# Recognition of a bacterial SET domain protein by a minibinder

The target is a bacterial SET domain-containing protein, and its partner is an 87-residue minibinder. All structures and binding outcomes described here come from a model, and none has been measured.

Target sequence: MLVVKTKIKEINGKGIGLIADQEIKKGQPTWVFNSVIDIKVNKKDIPKFAKEFFETYAVDIGKDYVYLNIDNARFKNHSNNPNTKSLGLYKDNIATRDIHVGEEITIDYNEIDVNGVDFNTEN

Starting binder sequence: MDIEKNLKQLEDAVLENIKKQRSESVTFNFSDGTSVKFRFFKGRNPENPLYLTQSKSEDLSEKKLEFFKKLSKKAEELAEKLKKELS

Folding the sequences together gives this model.
Amino acid sequence: MLVVKTKIKEINGKGIGLIADQEIKKGQPTWVFNSVIDIKVNKKDIPKFAKEFFETYAVDIGKDYVYLNIDNARFKNHSNNPNTKSLGLYKDNIATRDIHVGEEITIDYNEIDVNGVDFNTEN
Amino acid sequence: MDIEKNLKQLEDAVLENIKKQRSESVTFNFSDGTSVKFRFFKGRNPENPLYLTQSKSEDLSEKKLEFFKKLSKKAEELAEKLKKELS
Repeated sequence: MLVVKTKIKEINGKGIGLIADQEIKKGQPTWVFNSVIDIKVNKKDIPKFAKEFFETYAVDIGKDYVYLNIDNARFKNHSNNPNTKSLGLYKDNIATRDIHVGEEITIDYNEIDVNGVDFNTEN
Repeated sequence: MDIEKNLKQLEDAVLENIKKQRSESVTFNFSDGTSVKFRFFKGRNPENPLYLTQSKSEDLSEKKLEFFKKLSKKAEELAEKLKKELS
């Protein structure tokens, strides 16, 4: 659940993004897990008509489950130089620097991804 | 190191799995416990349909750094191909 004032806007050349609608200080919580707003969903229970919606907005948290942010947190985009970080799965997101009104709020999606394969190299 | 095998492993894993999921990570582990990683993520907007991030262990040998650079070039080529298919 977002715990700071935000709005959504179309960002030139980037599509829809999450925008700060207040000043946010370095270290301030921007998002806090809430089991009512951030719904955990078993992948087998996703309705056929909702598959594309979940593929777009849901956060993959393992083999059988996703979670969906019901609020505008689902519009948070990836950045290689983000202004927020996750403290872990289901933990707070905090600002890594001051964020001013009108700035896009971003995160590194690598912090929330659990999918992958491993290969051993020879040597 | 057999770079051609690892290039194929990277391509096959990415092309197989990114269609089914929002993201796919491919990790190559060296025998000394160091690694290199490539992560592909679908964006939430058609204007930016895919992101690629790359990471490696600190203090890789020159030989492992060259291995990482070759895989990175392949990963970038795959990302451009996928962006066209997803847009």

The site includes the target's C-terminal strand, around V117 to T121, which pairs with the binder's first strand. The binder's second and third strands meet target Y109, N110 and H78, while its loops reach toward target G13 to I16, Y57 and R74. Each mutant is made from the template, meaning the best design so far, and is compared with it. Substitutions always refer to the binder.

## 1. Y51F

Y51F removes the hydroxyl from a third-strand tyrosine that rests against target H78. In terms of predicted binding, the substitution makes the binder inferior to the template. The model cannot place the mutant reliably, and the starting design is retained. Since the ring is preserved, the hydroxyl may matter, although it has no identified hydrogen bond to the target.

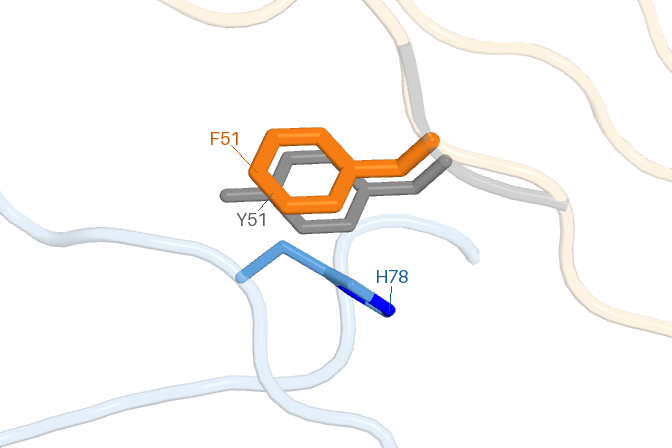
Y51F beside target H78, with the old side chain in gray, the new one in orange and target residues in blue. These views use one predicted model apiece and draw its polar contacts as dashes; the discussion ignores those that don't recur across predictions.

## 2. V26L/E47D

V26L enlarges a first-strand side chain touching target V117 and F119. E47D shortens a loop residue that lies against target G13 and K14, near the like charge of target E10. With this pair, the binder is predicted to bind less avidly, and neither is kept. No dependable complex emerges. Leucine might crowd the paired strands, and aspartate retains the negative charge, but their effects cannot be separated.

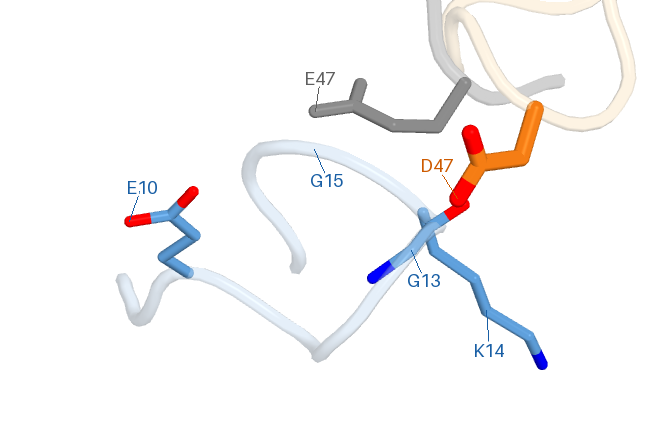
E47D with target E10, G13, K14 and G15.

## 3. Q21Y

Q21Y puts an aromatic ring on a loop where glutamine only grazes target N115. With it in place, predicted binding falls, and the template stands. The mutant's position on the target is uncertain, and so slight an original contact does not explain the loss.

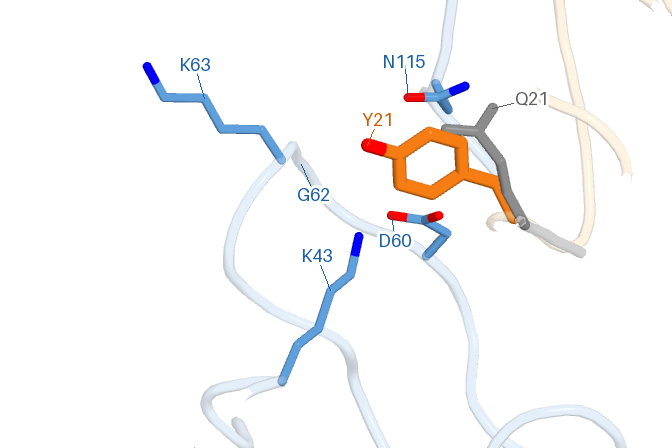
Q21Y with target K43, D60, K63 and N115.

## 4. N29Q/F41L

Binder N29, on the first strand, hydrogen-bonds to target D118 and pairs through its backbone with target F119 and T121. Binder F41, on the second strand, leans on target Y109 and N110. N29Q/F41L lengthens the amide and replaces the ring with a branched chain. The predicted result is a binder inferior to the template, so it is set aside. Without a trustworthy model of the complex, neither substitution can be singled out.

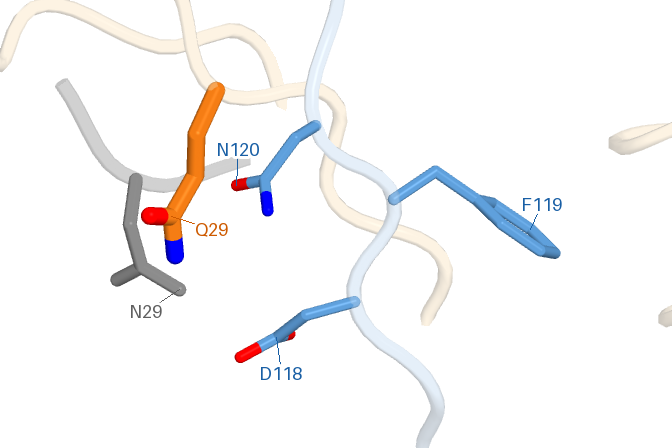
N29Q with target D118, F119 and N120.

## 5. F41V/N45S/T53S

This mutant shrinks three side chains. Binder F41 contacts target Y109 and N110, loop residue N45 hydrogen-bonds to target N77 and the backbone of K14 and I16, and third-strand T53 hydrogen-bonds to target N110. With F41V/N45S/T53S, the binder is expected to bind more avidly, and it becomes the template.

Binder V41 now sits against target H78 and Y109, S45 hydrogen-bonds to the backbone of target G13, and S53 touches target N80. Binder R22 exchanges its hydrogen bonds to the backbone of target E55 and T56 for packing on Y109 and a salt bridge with D113. Smaller side chains perhaps let the binder settle differently, though the credit belongs to the set.

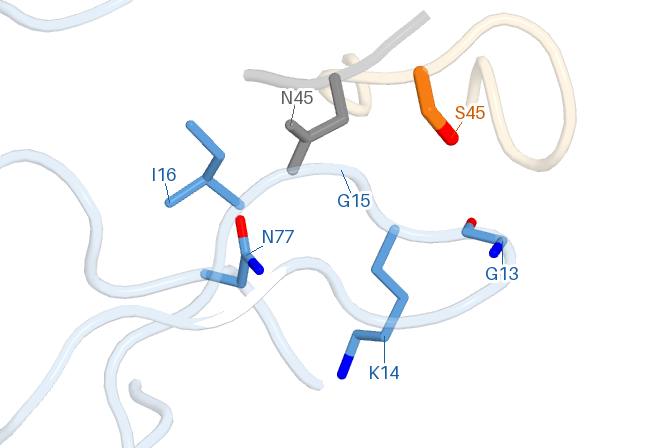
N45S with target G13, K14, G15, I16 and N77.

## 6. E24D/R39P/S45N

First-strand E24 of the binder makes a backbone hydrogen bond to target N110, second-strand R39 forms a salt bridge with target D108, and S45 holds the backbone of target G13. With E24D/R39P/S45N in place, computed binding falls sharply, and the template is unchanged. No convincing pose is found. Proline is a plausible cause, since it removes the positive charge and a backbone NH that strands use for pairing, but it is not tested alone.

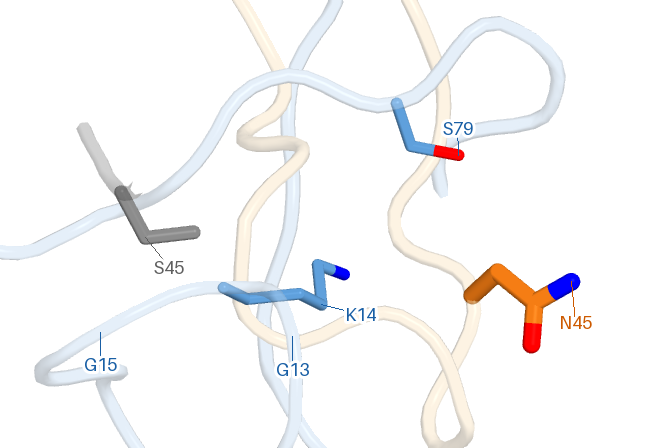
S45N, superimposed on the template's pose, with target G13, K14, G15 and S79.

## 7. N6L/F30M/N48Q

Binder N6, in the first helix, brushes target N120 and T121. First-strand F30 rests on target T121, and loop residue N48 hydrogen-bonds to the backbone of target G13. In terms of modelled binding, N6L/F30M/N48Q makes the binder far inferior to the template and is discarded. The binding mode becomes unclear. A flexible methionine may support the strand less well than a ring, or the longer amide may miss its backbone partner.

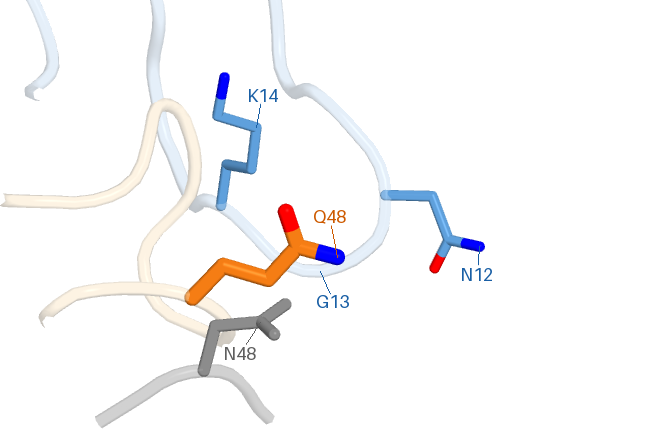
N48Q, overlaid on the template's pose, with target N12, G13 and K14.

## 8. F28Y/F40K

F28Y adds a hydroxyl to a first-strand ring lying against target F119. F40K puts a charge on the second strand, where phenylalanine scarcely reaches target N110. With both, the binder is predicted to bind much less avidly, and they are dropped. The model offers no reliable arrangement. Either could bring a polar group into nonpolar packing, at the interface or within the binder's own fold.

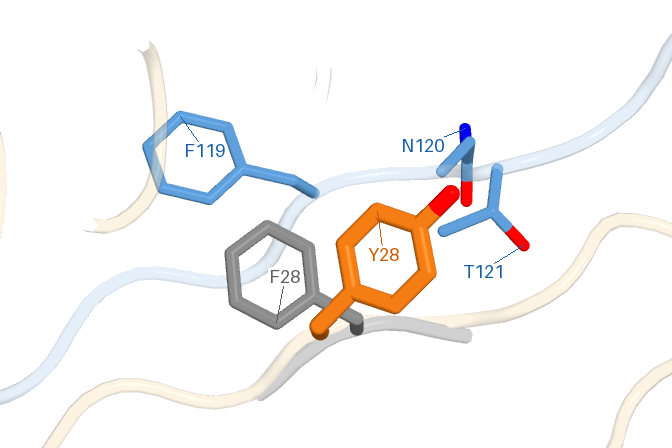
F28Y, overlaid on the template's pose, with target F119, N120 and T121.

## 9. N29D

N29D turns the amide that hydrogen-bonds to target D118 into an acid. With it in place, predicted binding stays about level, and the template keeps asparagine. The aspartate lies near the like charge of target D118, but its backbone bonds to target F119 and T121 persist, and binder T27 gains a hydrogen bond to target D118. Main-chain pairing seems to matter more here than the side chain.

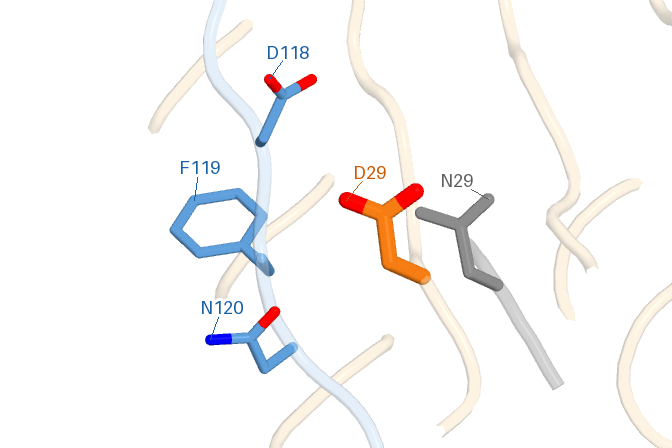
N29D with target D118, F119 and N120.

## 10. Y51D

Y51D replaces the ring against target H78 with a short acid. In terms of computed binding, it leaves the binder far inferior to the template, and tyrosine stays. The mutant cannot be positioned with confidence. Taken with Y51F, this suggests that both ring and hydroxyl contribute, although aspartate is also poorly suited to a strand.

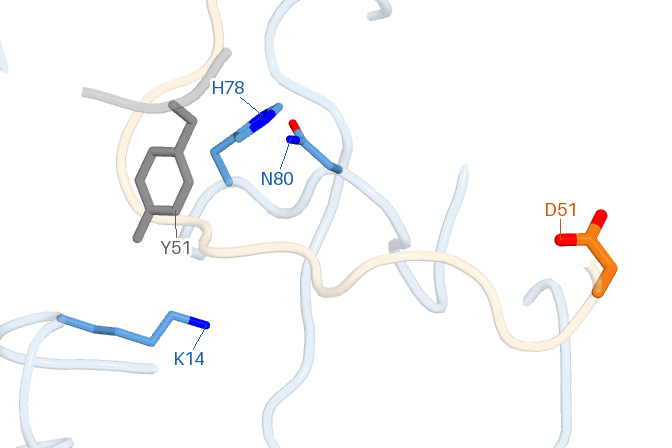
Y51D, superimposed on the template's pose, with target K14, H78 and N80.

## 11. E24V

E24V removes a charge from the binder's first strand, at a residue whose backbone hydrogen-bonds to target N110. With valine, the binder is predicted to bind more avidly, and this mutant becomes the template.

Valine itself makes only glancing contact with target N110, N115 and V117. However, binder S25 regains a backbone bond with target N115 that was lost in mutant 5, and binder A13 now meets target V117, while V26 loses that contact. The likely benefit is indirect: a β-branched residue favors strand geometry and may steady the paired edge.

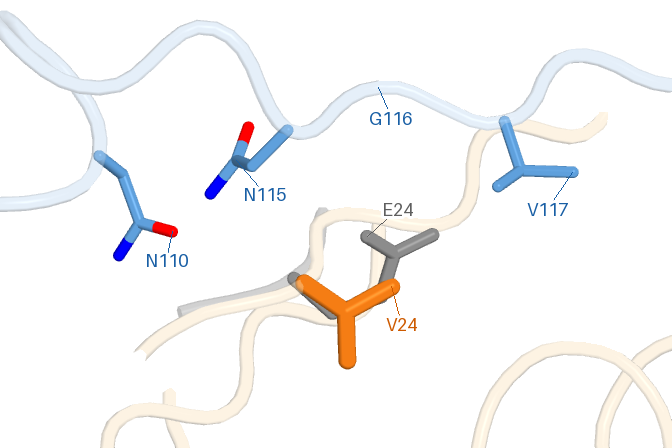
E24V with target N110, N115, G116 and V117.

## 12. N29W

N29W introduces a bulky indole where the template's asparagine bonds to target F119 and T121. With it in place, modelled binding is essentially level, so it is not adopted. Tryptophan lies against target D118 and hydrogen-bonds to it, and the backbone pairing survives. The position apparently has room for bulk but gains little from it.

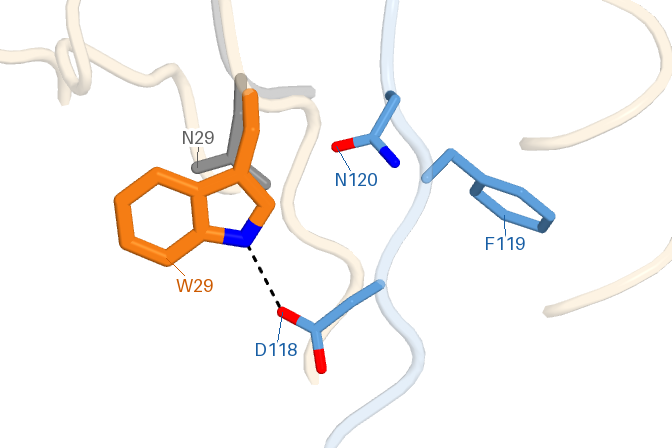
N29W with target D118, F119 and N120.

## 13. R22V/N48A

Binder loop residue R22 lies along target V59 and Y109 and forms a salt bridge with D113, while binder N48 hydrogen-bonds to the backbone of target G13. R22V/N48A is predicted to make the binder far inferior to the template, which is retained. No well-defined complex results. Neither new side chain can hydrogen-bond, so two separate loop anchors are probably lost, with the share of each unknown.

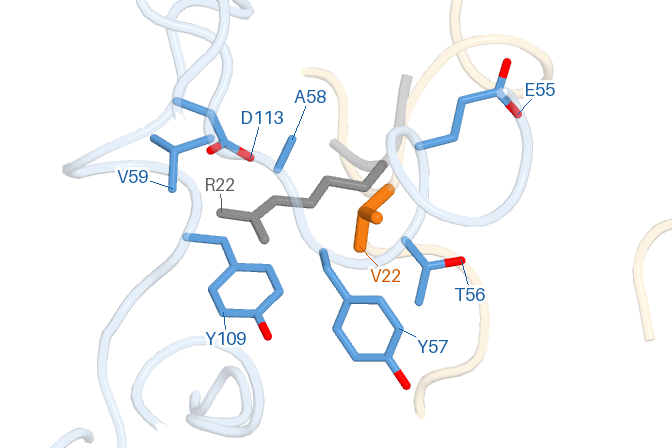
R22V, overlaid on the template's pose, with target V59, Y109 and D113.

## 14. N29K

N29K places a positive charge on the residue paired with target F119 and T121. With lysine, the binder is expected to bind much as before, and asparagine remains. A salt bridge forms with target D118 and the backbone pairing holds, while binder R44 loses a hydrogen bond to the backbone of target T56. Acid, indole and amine all fare alike at position 29, which suggests that the side chain is exposed and adds little.

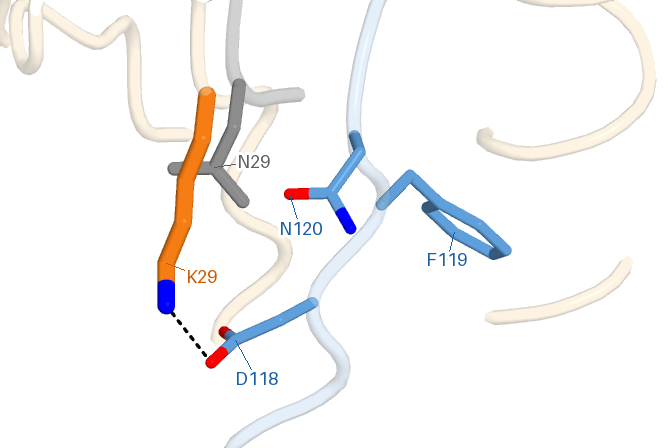
N29K with target D118, F119 and N120.

## 15. A13S/R39K

Binder A13, in the first helix, touches target V117 and F119, and second-strand R39 rests on target N110. With A13S/R39K in place, predicted binding rises, and the mutant becomes the template. Serine keeps only the contact with target V117. Lysine still meets target N110 and forms salt bridges with target D108 and E111. A good fit to this acidic patch is the likelier explanation, though neither substitution is tested alone.

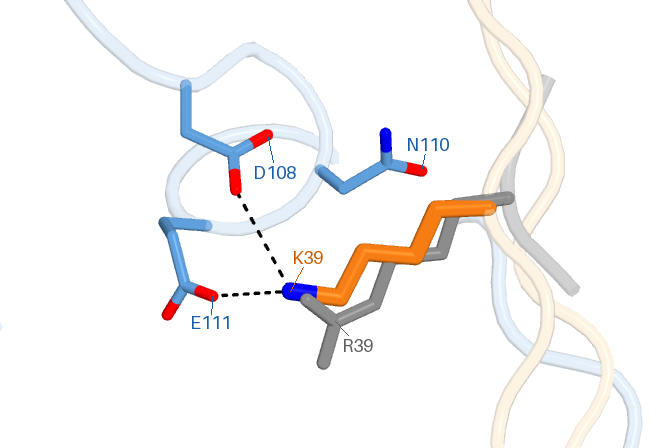
R39K with target D108, N110 and E111.

## 16. Q9L/F30Y/R44Y

Binder Q9, in the first helix, lies against target F119, and binder F30 against target T121. Loop residue R44 rests on target Y57 and hydrogen-bonds to Y109 and the backbone of R74. In terms of predicted binding, Q9L/F30Y/R44Y yields a binder far inferior to the template and is not kept. Its placement is unresolved. Tyrosine is unlikely to reproduce arginine's flexible reach and multiple donors, but the other substitutions may also contribute.

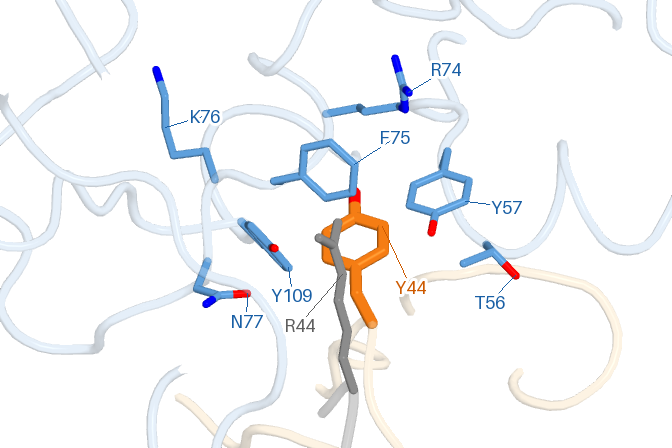
R44Y, superimposed on the template's pose, with target Y57, R74 and Y109.

## What the target favors

The best design is mutant 15, which carries A13S/E24V/R39K/F41V/N45S/T53S. It is predicted to bind far better than the starting design, with a confidently modelled interface.

Final binder sequence: MDIEKNLKQLEDSVLENIKKQRSVSVTFNFSDGTSVKFKFVKGRSPENPLYLSQSKSEDLSEKKLEFFKKLSKKAEELAEKLKKELS

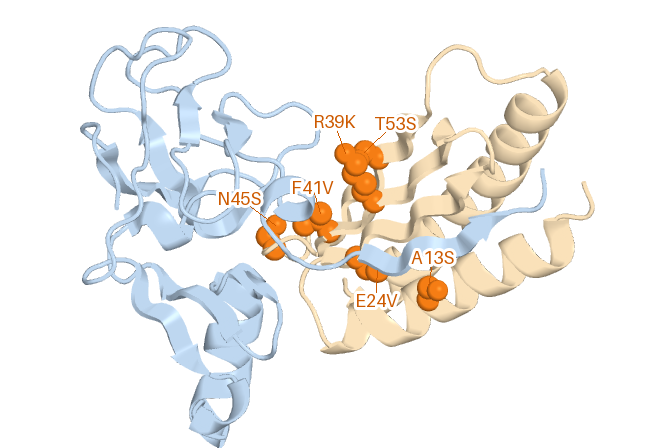
The final complex, with the target in pale blue, the binder in pale orange and side chains that differ from the start as orange spheres.

The predictions favor, first, a well-formed edge strand. Binder residues 25, 27 and 29 pair through their backbones with target N115, V117, F119 and T121. Valine at 24 appears to support this pairing, while position 29 accepts varied side chains without clear gain. Binder V26, F28 and F30 provide nonpolar cover for target F119 and T121, helped by Q9 and F67.

Around the strand, the favored design has positive side chains in three places: R22 at target D113, K39 at target D108 and E111, and R44 reaching target Y57, R74 and Y109. Small residues at binder 41, 45 and 53 are favored as a set. Binder S45 and N48 supply hydrogen bonds to the backbone around target G13, and binder Y51 is preferred to phenylalanine or aspartate beside target H78.

The clearest things to avoid, on these predictions, are those two replacements of binder Y51 and a tyrosine at 21. Proline in the second strand, more polar replacements for the phenylalanines at 28, 30 and 40, and loss of binder R22, R44 or N48 also look unfavorable, although that evidence comes only from combined substitutions.